Scientist: The surface our binder covers on ribosome maturation factor RimM is an exposed strand, flanked by hydrophobic side chains and a few charged ones.

The target sequence is MLYIGDLVNTHGIKGEVRIISSFKYKELVFKPHNIIYINDEKLEIKTYRKHKNYDMVTFEGYNDINEVLKFKGHKVYINKDDYTFPGPLNEELYGKKVYDKSKYIGVLKEIIDNGGGELLVVKGKKEYLIPYVDEFVKSVGENIELDLIKGFINED

The starting minibinder, 64 residues long, is MKKEERLQKVIDYAVELKAPVQIEEIGGDNHYKLMAFRPDGLIVTLFVRITPEGEVTVRREESN

Here is the predicted structure of the unmutated complex.
Amino acid sequence: MLYIGDLVNTHGIKGEVRIISSFKYKELVFKPHNIIYINDEKLEIKTYRKHKNYDMVTFEGYNDINEVLKFKGHKVYINKDDYTFPGPLNEELYGKKVYDKSKYIGVLKEIIDNGGGELLVVKGKKEYLIPYVDEFVKSVGENIELDLIKGFINED
Amino acid sequence: MKKEERLQKVIDYAVELKAPVQIEEIGGDNHYKLMAFRPDGLIVTLFVRITPEGEVTVRREESN
């Protein structure tokens, strides 16, 4: 099971819920008929809408606030085998060796999301925070290959 | 405030620089040097000191 976000509150009286998710492919998940899991319960999405920073979802067969209160404060999961994603999942990258211009600089410790985009956290001689964008990230395979601004990596 | 909590605050400062950032511990676990390499060629350096009590001191330098 893959964690994708948190069900943080209910909304209204008709069984709509507020989800916060920084999952890279969340808009491929939050669609009618797709399956998510909360508290080991399999749920089929009925409707989806974006509202401010929330992903607003209703579930097939859940039409009343009292039926969804039990989900408040619980984590949202998916079975990744139910989905086809266009790229690797972030957790698949953790622990990979990271190179800048073909020189080893460290290991990918984690990927964080600051609301403005994802950042690679690389543990090497220093901690490096690198925007996860095509400008800097040239390829992701067995290793992560970067192309950073000249002088960013101290070799002395 | 624990070391991991202090480091998270340092990362928050680094995120606000909106550029690739190096983070180096320069005085035990209370004092950090953040160097941001901006696309316009400006290097922004923050010297961040965070006490276990949660007091924060930040000094900013810019170079080109």

How do they meet?

Colleague: The structures and outcomes here are all computer predictions of binding, with nothing measured. Binder V21 and I23, on strand 1, form backbone hydrogen bonds with target L129 and E127. Binder P20, Q22 and F37 gather around target F152, while binder E24 forms a salt bridge with target K126.

Scientist: What does P20V/V21Y do in the first round?

Colleague: It is predicted to weaken binding greatly, leaving no reliable pose. Binder P20 had rested against target P131, F136 and F152, beside the paired backbone of binder V21. Either substitution could disturb that fit.

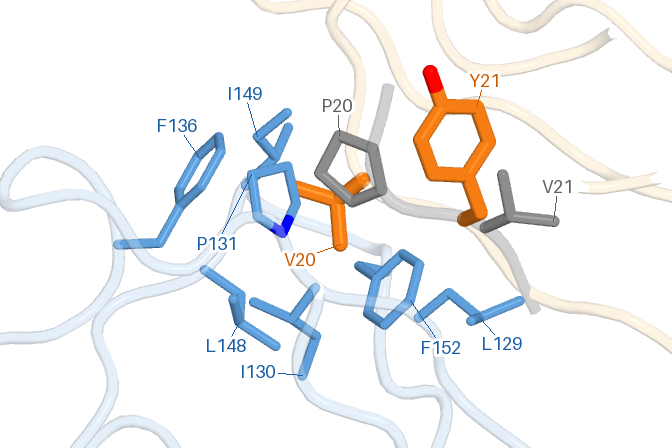
P20V/V21Y near target L129, P131 and F152, with old side chains gray, new ones orange and target residues blue. Only one of the repeated predictions is pictured each time, with dashes for its possible hydrogen bonds; only those that persist from model to model count as bonds in the text.

Scientist: And V15Q/Q22V/E24Q?

Colleague: Predicted binding weakens sharply, and placement becomes uncertain. Valine cannot make binder Q22's hydrogen bonds to target K126 and the F152 backbone, and E24Q removes the charge facing K126. V15Q also puts a polar group by target L119, so several causes are plausible.

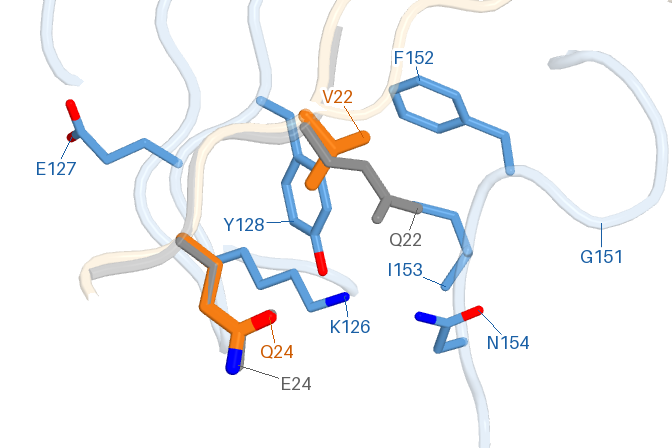
Q22V/E24Q laid onto the reference pose, near target K126, Y128 and F152.

Scientist: What about L7Y/I11K, on helix 1?

Colleague: That pair is predicted to strengthen binding and becomes the reference. Binder L7 had no stable contact, and I11 only grazed target I112 and L129. Now Y7 hydrogen-bonds to target E127, and K11 forms a salt bridge with target E110. Both suit these acidic residues, though their contributions cannot be separated.

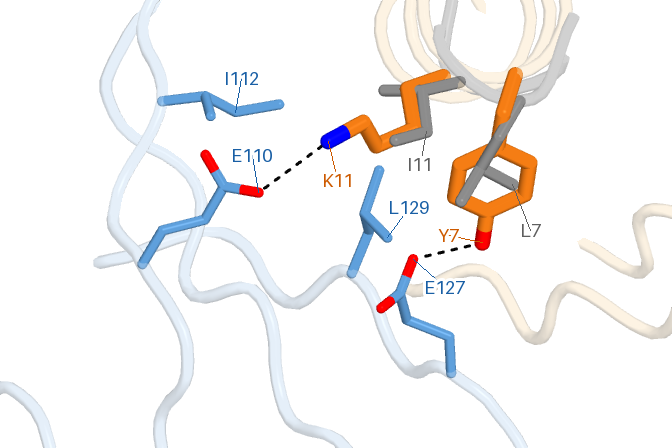
L7Y/I11K with target E110, I112, E127 and L129.

Scientist: From there, P20T/V21W/Q22E?

Colleague: Binding is predicted to weaken severely, with no dependable pose. The proline ring against target F136 goes, a bulky tryptophan enters the paired strand, and glutamate cannot donate hydrogen bonds as binder Q22 could. Any of these might be responsible.

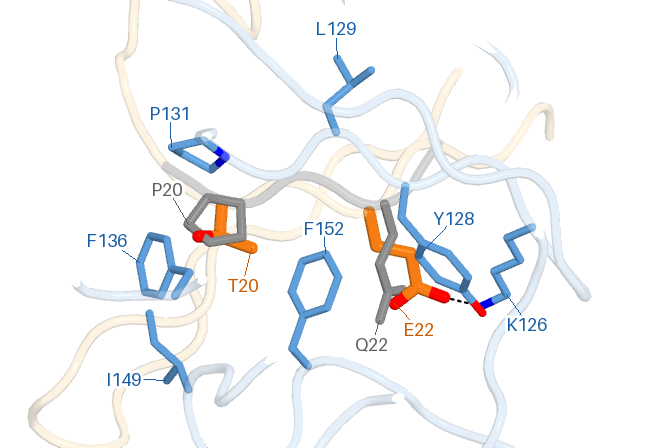
P20T/Q22E with target K126, Y128, F136 and F152.

Scientist: How does Y7E/Q22D/I23H fare?

Colleague: It is predicted to weaken binding heavily, and no clear pose emerges. Binder E7 may repel target E127, D22 may be too short for glutamine's hydrogen bonds, and H23 replaces a hydrophobic partner of target L129.

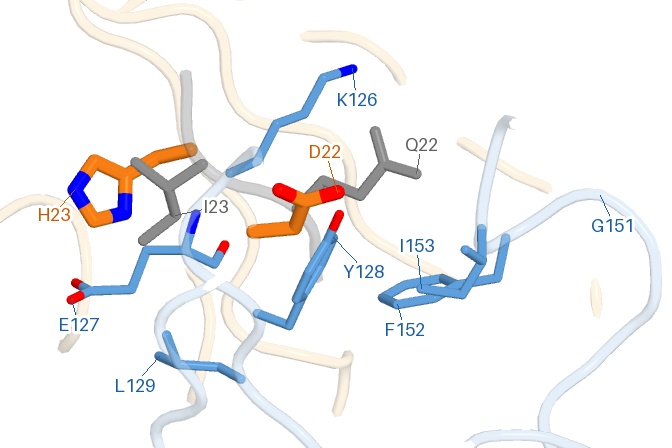
Q22D/I23H laid onto the reference pose, near target K126, E127 and L129.

Scientist: And V21I/I23K?

Colleague: Modelled binding is far weaker, without a settled pose. Both positions pair with the target strand through their backbones. V21I is conservative, so I suspect the charge placed beside target L129, but this round doesn't isolate it.

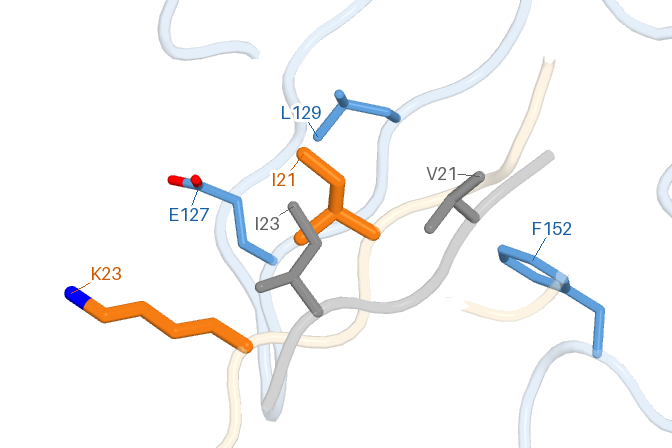
V21I/I23K laid onto the reference pose, near target E127, L129 and F152.

Scientist: What happens with Y7M/F37K?

Colleague: It is predicted to weaken binding. Binder M7 loses tyrosine's hydrogen bond to target E127. On strand 2, K37 trades the ring's packing against target G151 and F152 for contact with I149 and a hydrogen bond to the K150 backbone. Binder P39 also reaches I149, but these gains apparently fall short.

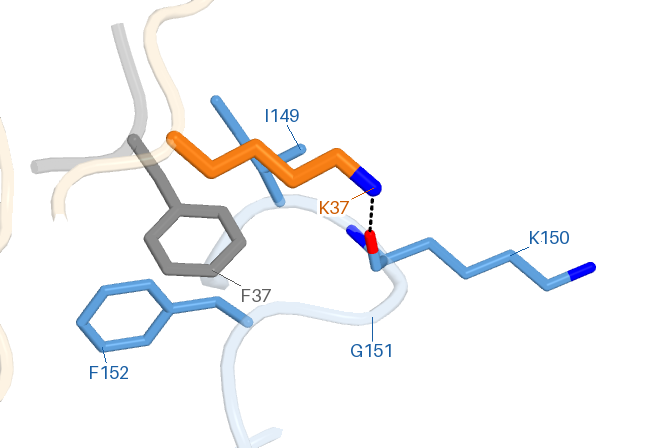
F37K with target I149, K150, G151 and F152.

Scientist: And K2T/E24T/V58I?

Colleague: Weaker binding is predicted, and the pose shifts. The short, neutral T24 loses the salt bridge to target K126. That is the likeliest cause, since binder positions 2 and 58 make no lasting contact before or after, though they could act indirectly.

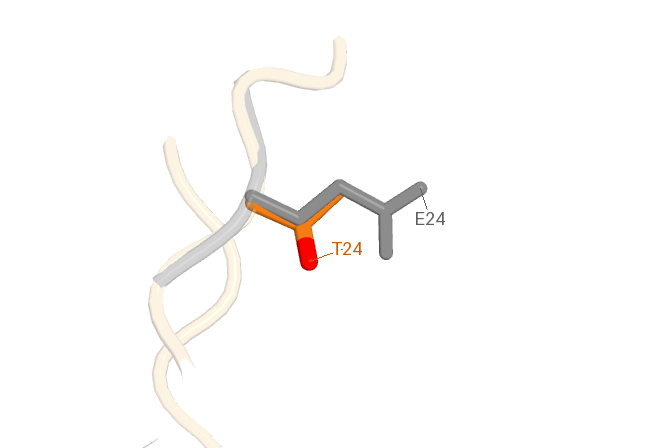
E24T, with the old binder laid onto the new pose and no target residue near enough to draw.

Scientist: What about P20A/F37K?

Colleague: Together they are predicted to weaken binding drastically, leaving the pose unresolved. Both original rings lay against target F152, so removing them may strip too much from that hydrophobic patch.

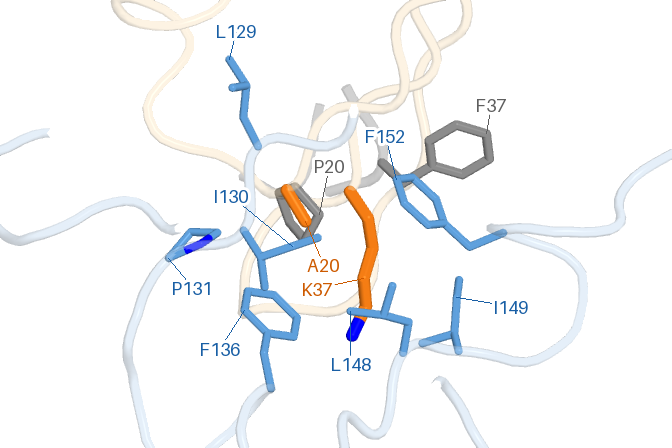
P20A/F37K with target P131, F136, I149 and F152.

Scientist: And F37R/R38F?

Colleague: Predicted binding weakens. Binder R37 still touches target F152, exchanges G151 for I149 and gains a salt bridge to E155. Binder P39 also meets I149, which position 38 only brushes either way. These contacts don't readily explain the decline.

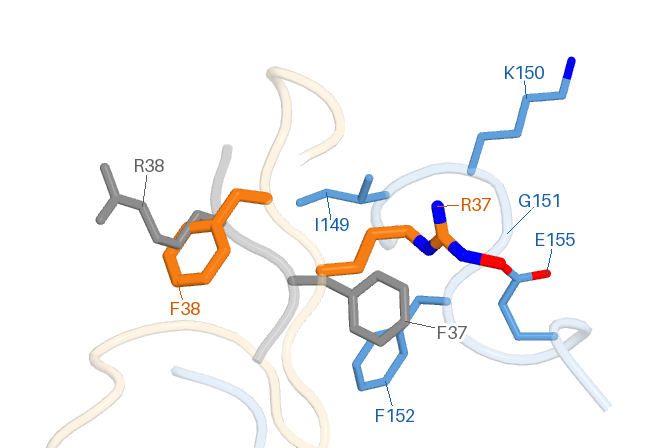
F37R/R38F with target I149, F152 and E155.

Scientist: What does R6L/P20N/P52A do?

Colleague: It is predicted to strengthen binding, and all three substitutions enter the reference. Binder N20 keeps target F136 and F152, gives up P131, and adds I130, L148 and I149, hydrogen-bonding to the I149 backbone. A small amide can satisfy a backbone group amid hydrophobic side chains, as proline's ring cannot.

On helix 1, binder K11 leaves target E110 for I112 and L119, and binder A14 meets L119. Binder Y7 and V15 lose their packing against target E127 and N114, respectively. Binder positions 6 and 52 make no stable contact, but the gain belongs to the trio.

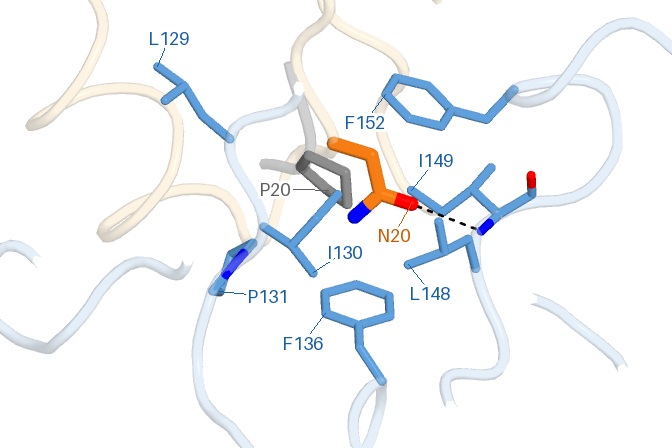
P20N with target I130, F136, L148, I149 and F152.

Scientist: On that reference, K18D/P39M?

Colleague: These loop substitutions are predicted to weaken binding greatly, with no trustworthy pose. Binder K18 lay against target F136 and formed a salt bridge with E135, which aspartate would probably repel. Replacing binder P39 may also disturb its contact with target I149.

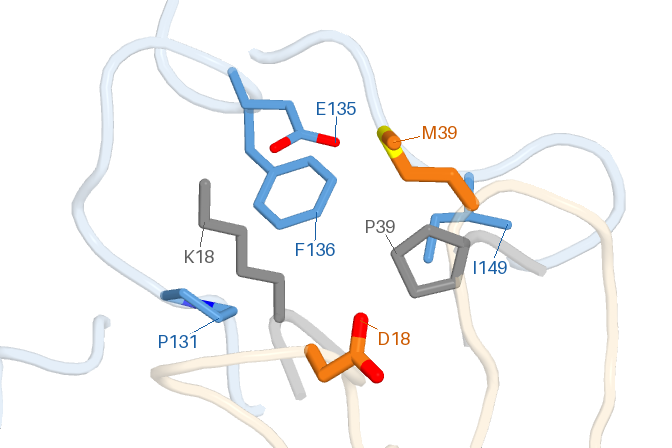
K18D/P39M laid onto the reference pose, near target E135, F136 and I149.

Scientist: And Y7D/K18P?

Colleague: Expected binding is much weaker, and the binder cannot be placed reliably. The salt bridge to target E135 is again removed, and proline may distort the loop. Binder Y7 only skims the target now, but aspartate there could repel target E127.

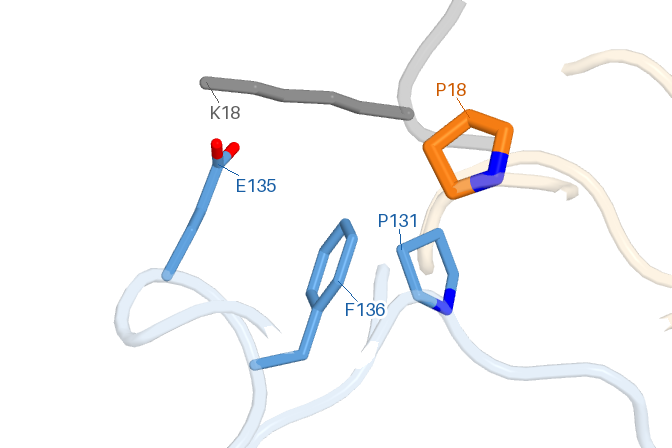
K18P laid onto the reference pose, near target P131, E135 and F136.

Scientist: How about N20W/I23S?

Colleague: Binding is predicted to weaken steeply, with no convincing pose. Tryptophan may be too large for binder N20's niche by target I149, while serine offers target L129 little hydrophobic surface.

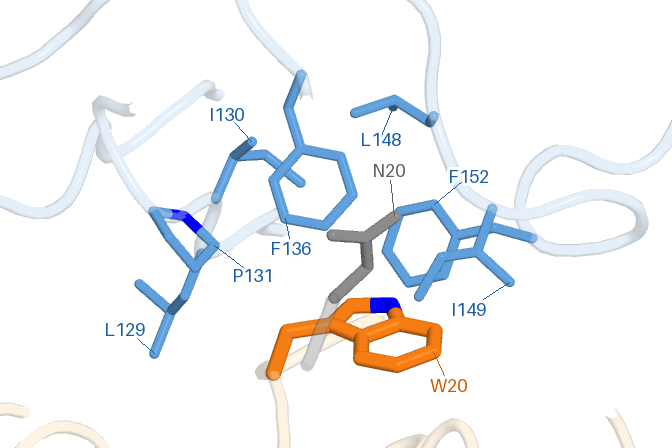
N20W laid onto the reference pose, near target F136, I149 and F152.

Scientist: And A19W/I23K?

Colleague: That is predicted to weaken binding severely, leaving placement uncertain. Binder A19, in a loop, only grazed target L129 and P131, and tryptophan may not fit there. I23K has now appeared in two large losses, which suggests, without proving, that L129 needs a nonpolar neighbour.

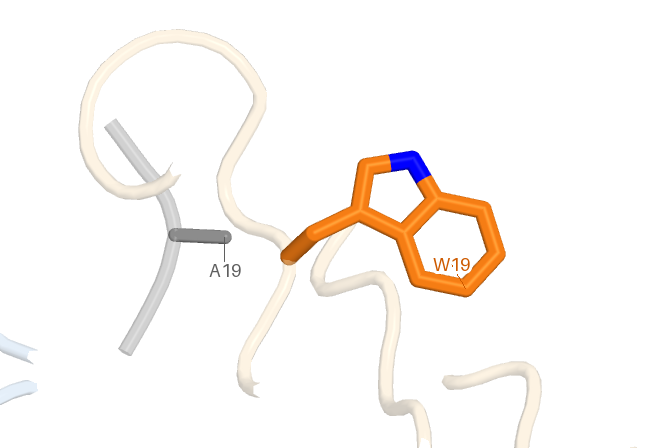
A19W laid onto the reference pose, with no target residue near enough to draw.

Scientist: What about K11L/L17N/N20P?

Colleague: Predicted binding is essentially unchanged, so the reference stays. Binder L11 covers target I112 and L119 as lysine did, and position 17 remains without stable contacts. The restored P20 lacks asparagine's hydrogen bond but lies against target P131, F136, I149 and F152. Binder D12 and V15 gain contacts with target N114, while binder K18 loses F136. So asparagine seems dispensable, at least in this combination.

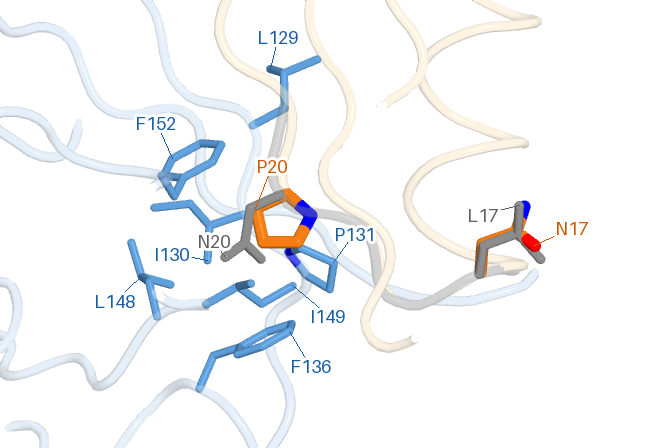
L17N/N20P with target P131, F136, I149 and F152.

Scientist: And A14G/N20S?

Colleague: The pair is predicted to weaken binding greatly. Binder S20 retains only target F152, and G14 scarcely reaches target L119 and P131. Binder D12 gains a hydrogen bond to target N114, but binder K18 loses target F136. The smaller residues probably underfill the interface, and glycine may loosen the helix.

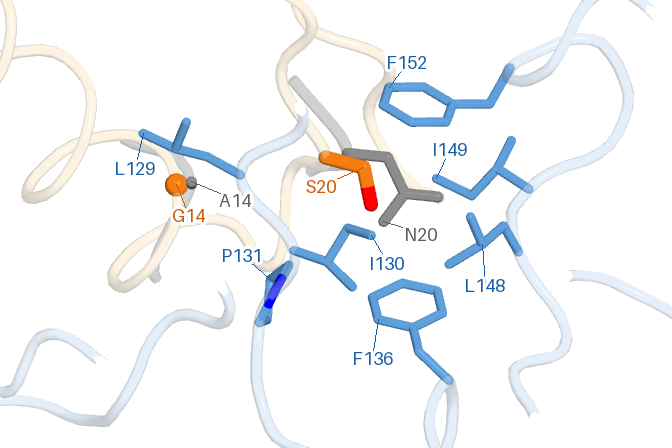
A14G/N20S with target F136, I149 and F152.

Scientist: Which design comes out best overall?

Colleague: The one carrying L7Y/I11K and R6L/P20N/P52A. It is predicted to bind far more strongly than the start, with a confidently modelled interface.

Its sequence is MKKEELYQKVKDYAVELKANVQIEEIGGDNHYKLMAFRPDGLIVTLFVRITAEGEVTVRREESN

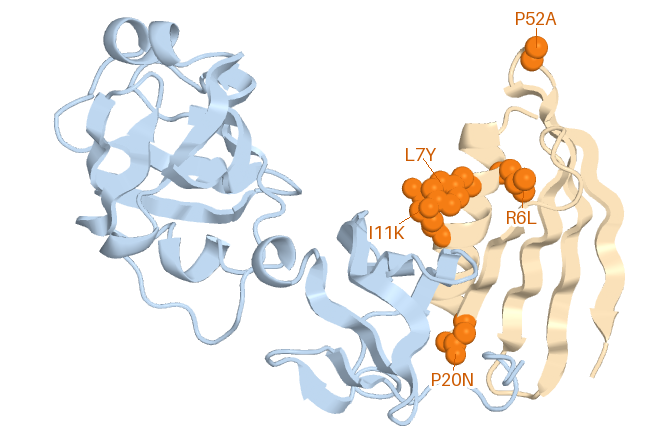
The final complex, with the target pale blue, the binder pale orange and side chains that differ from the start as orange spheres.

Scientist: So what does this target want from a binder?

Colleague: The predictions favor backbone pairing of binder V21 and I23 with target L129 and E127, with hydrophobic side chains over L129. Alongside, they favor binder Q22 for hydrogen bonds and an acidic E24 facing target K126. Binder position 20 suits asparagine or proline in the patch around target F136 and F152, which binder F37 and P39 help cover. Binder K18 supplies a positive charge for target E135, and binder positions 11, 14 and 15 offer nonpolar surface to target L119.

Because substitutions always came in groups, the cautions are inferences. The predictions argue against polar residues at binder position 23, large aromatics at 19 through 21, alanine or serine at 20, replacing Q22, removing the charges at 18 and 24, and trading F37 for a basic residue.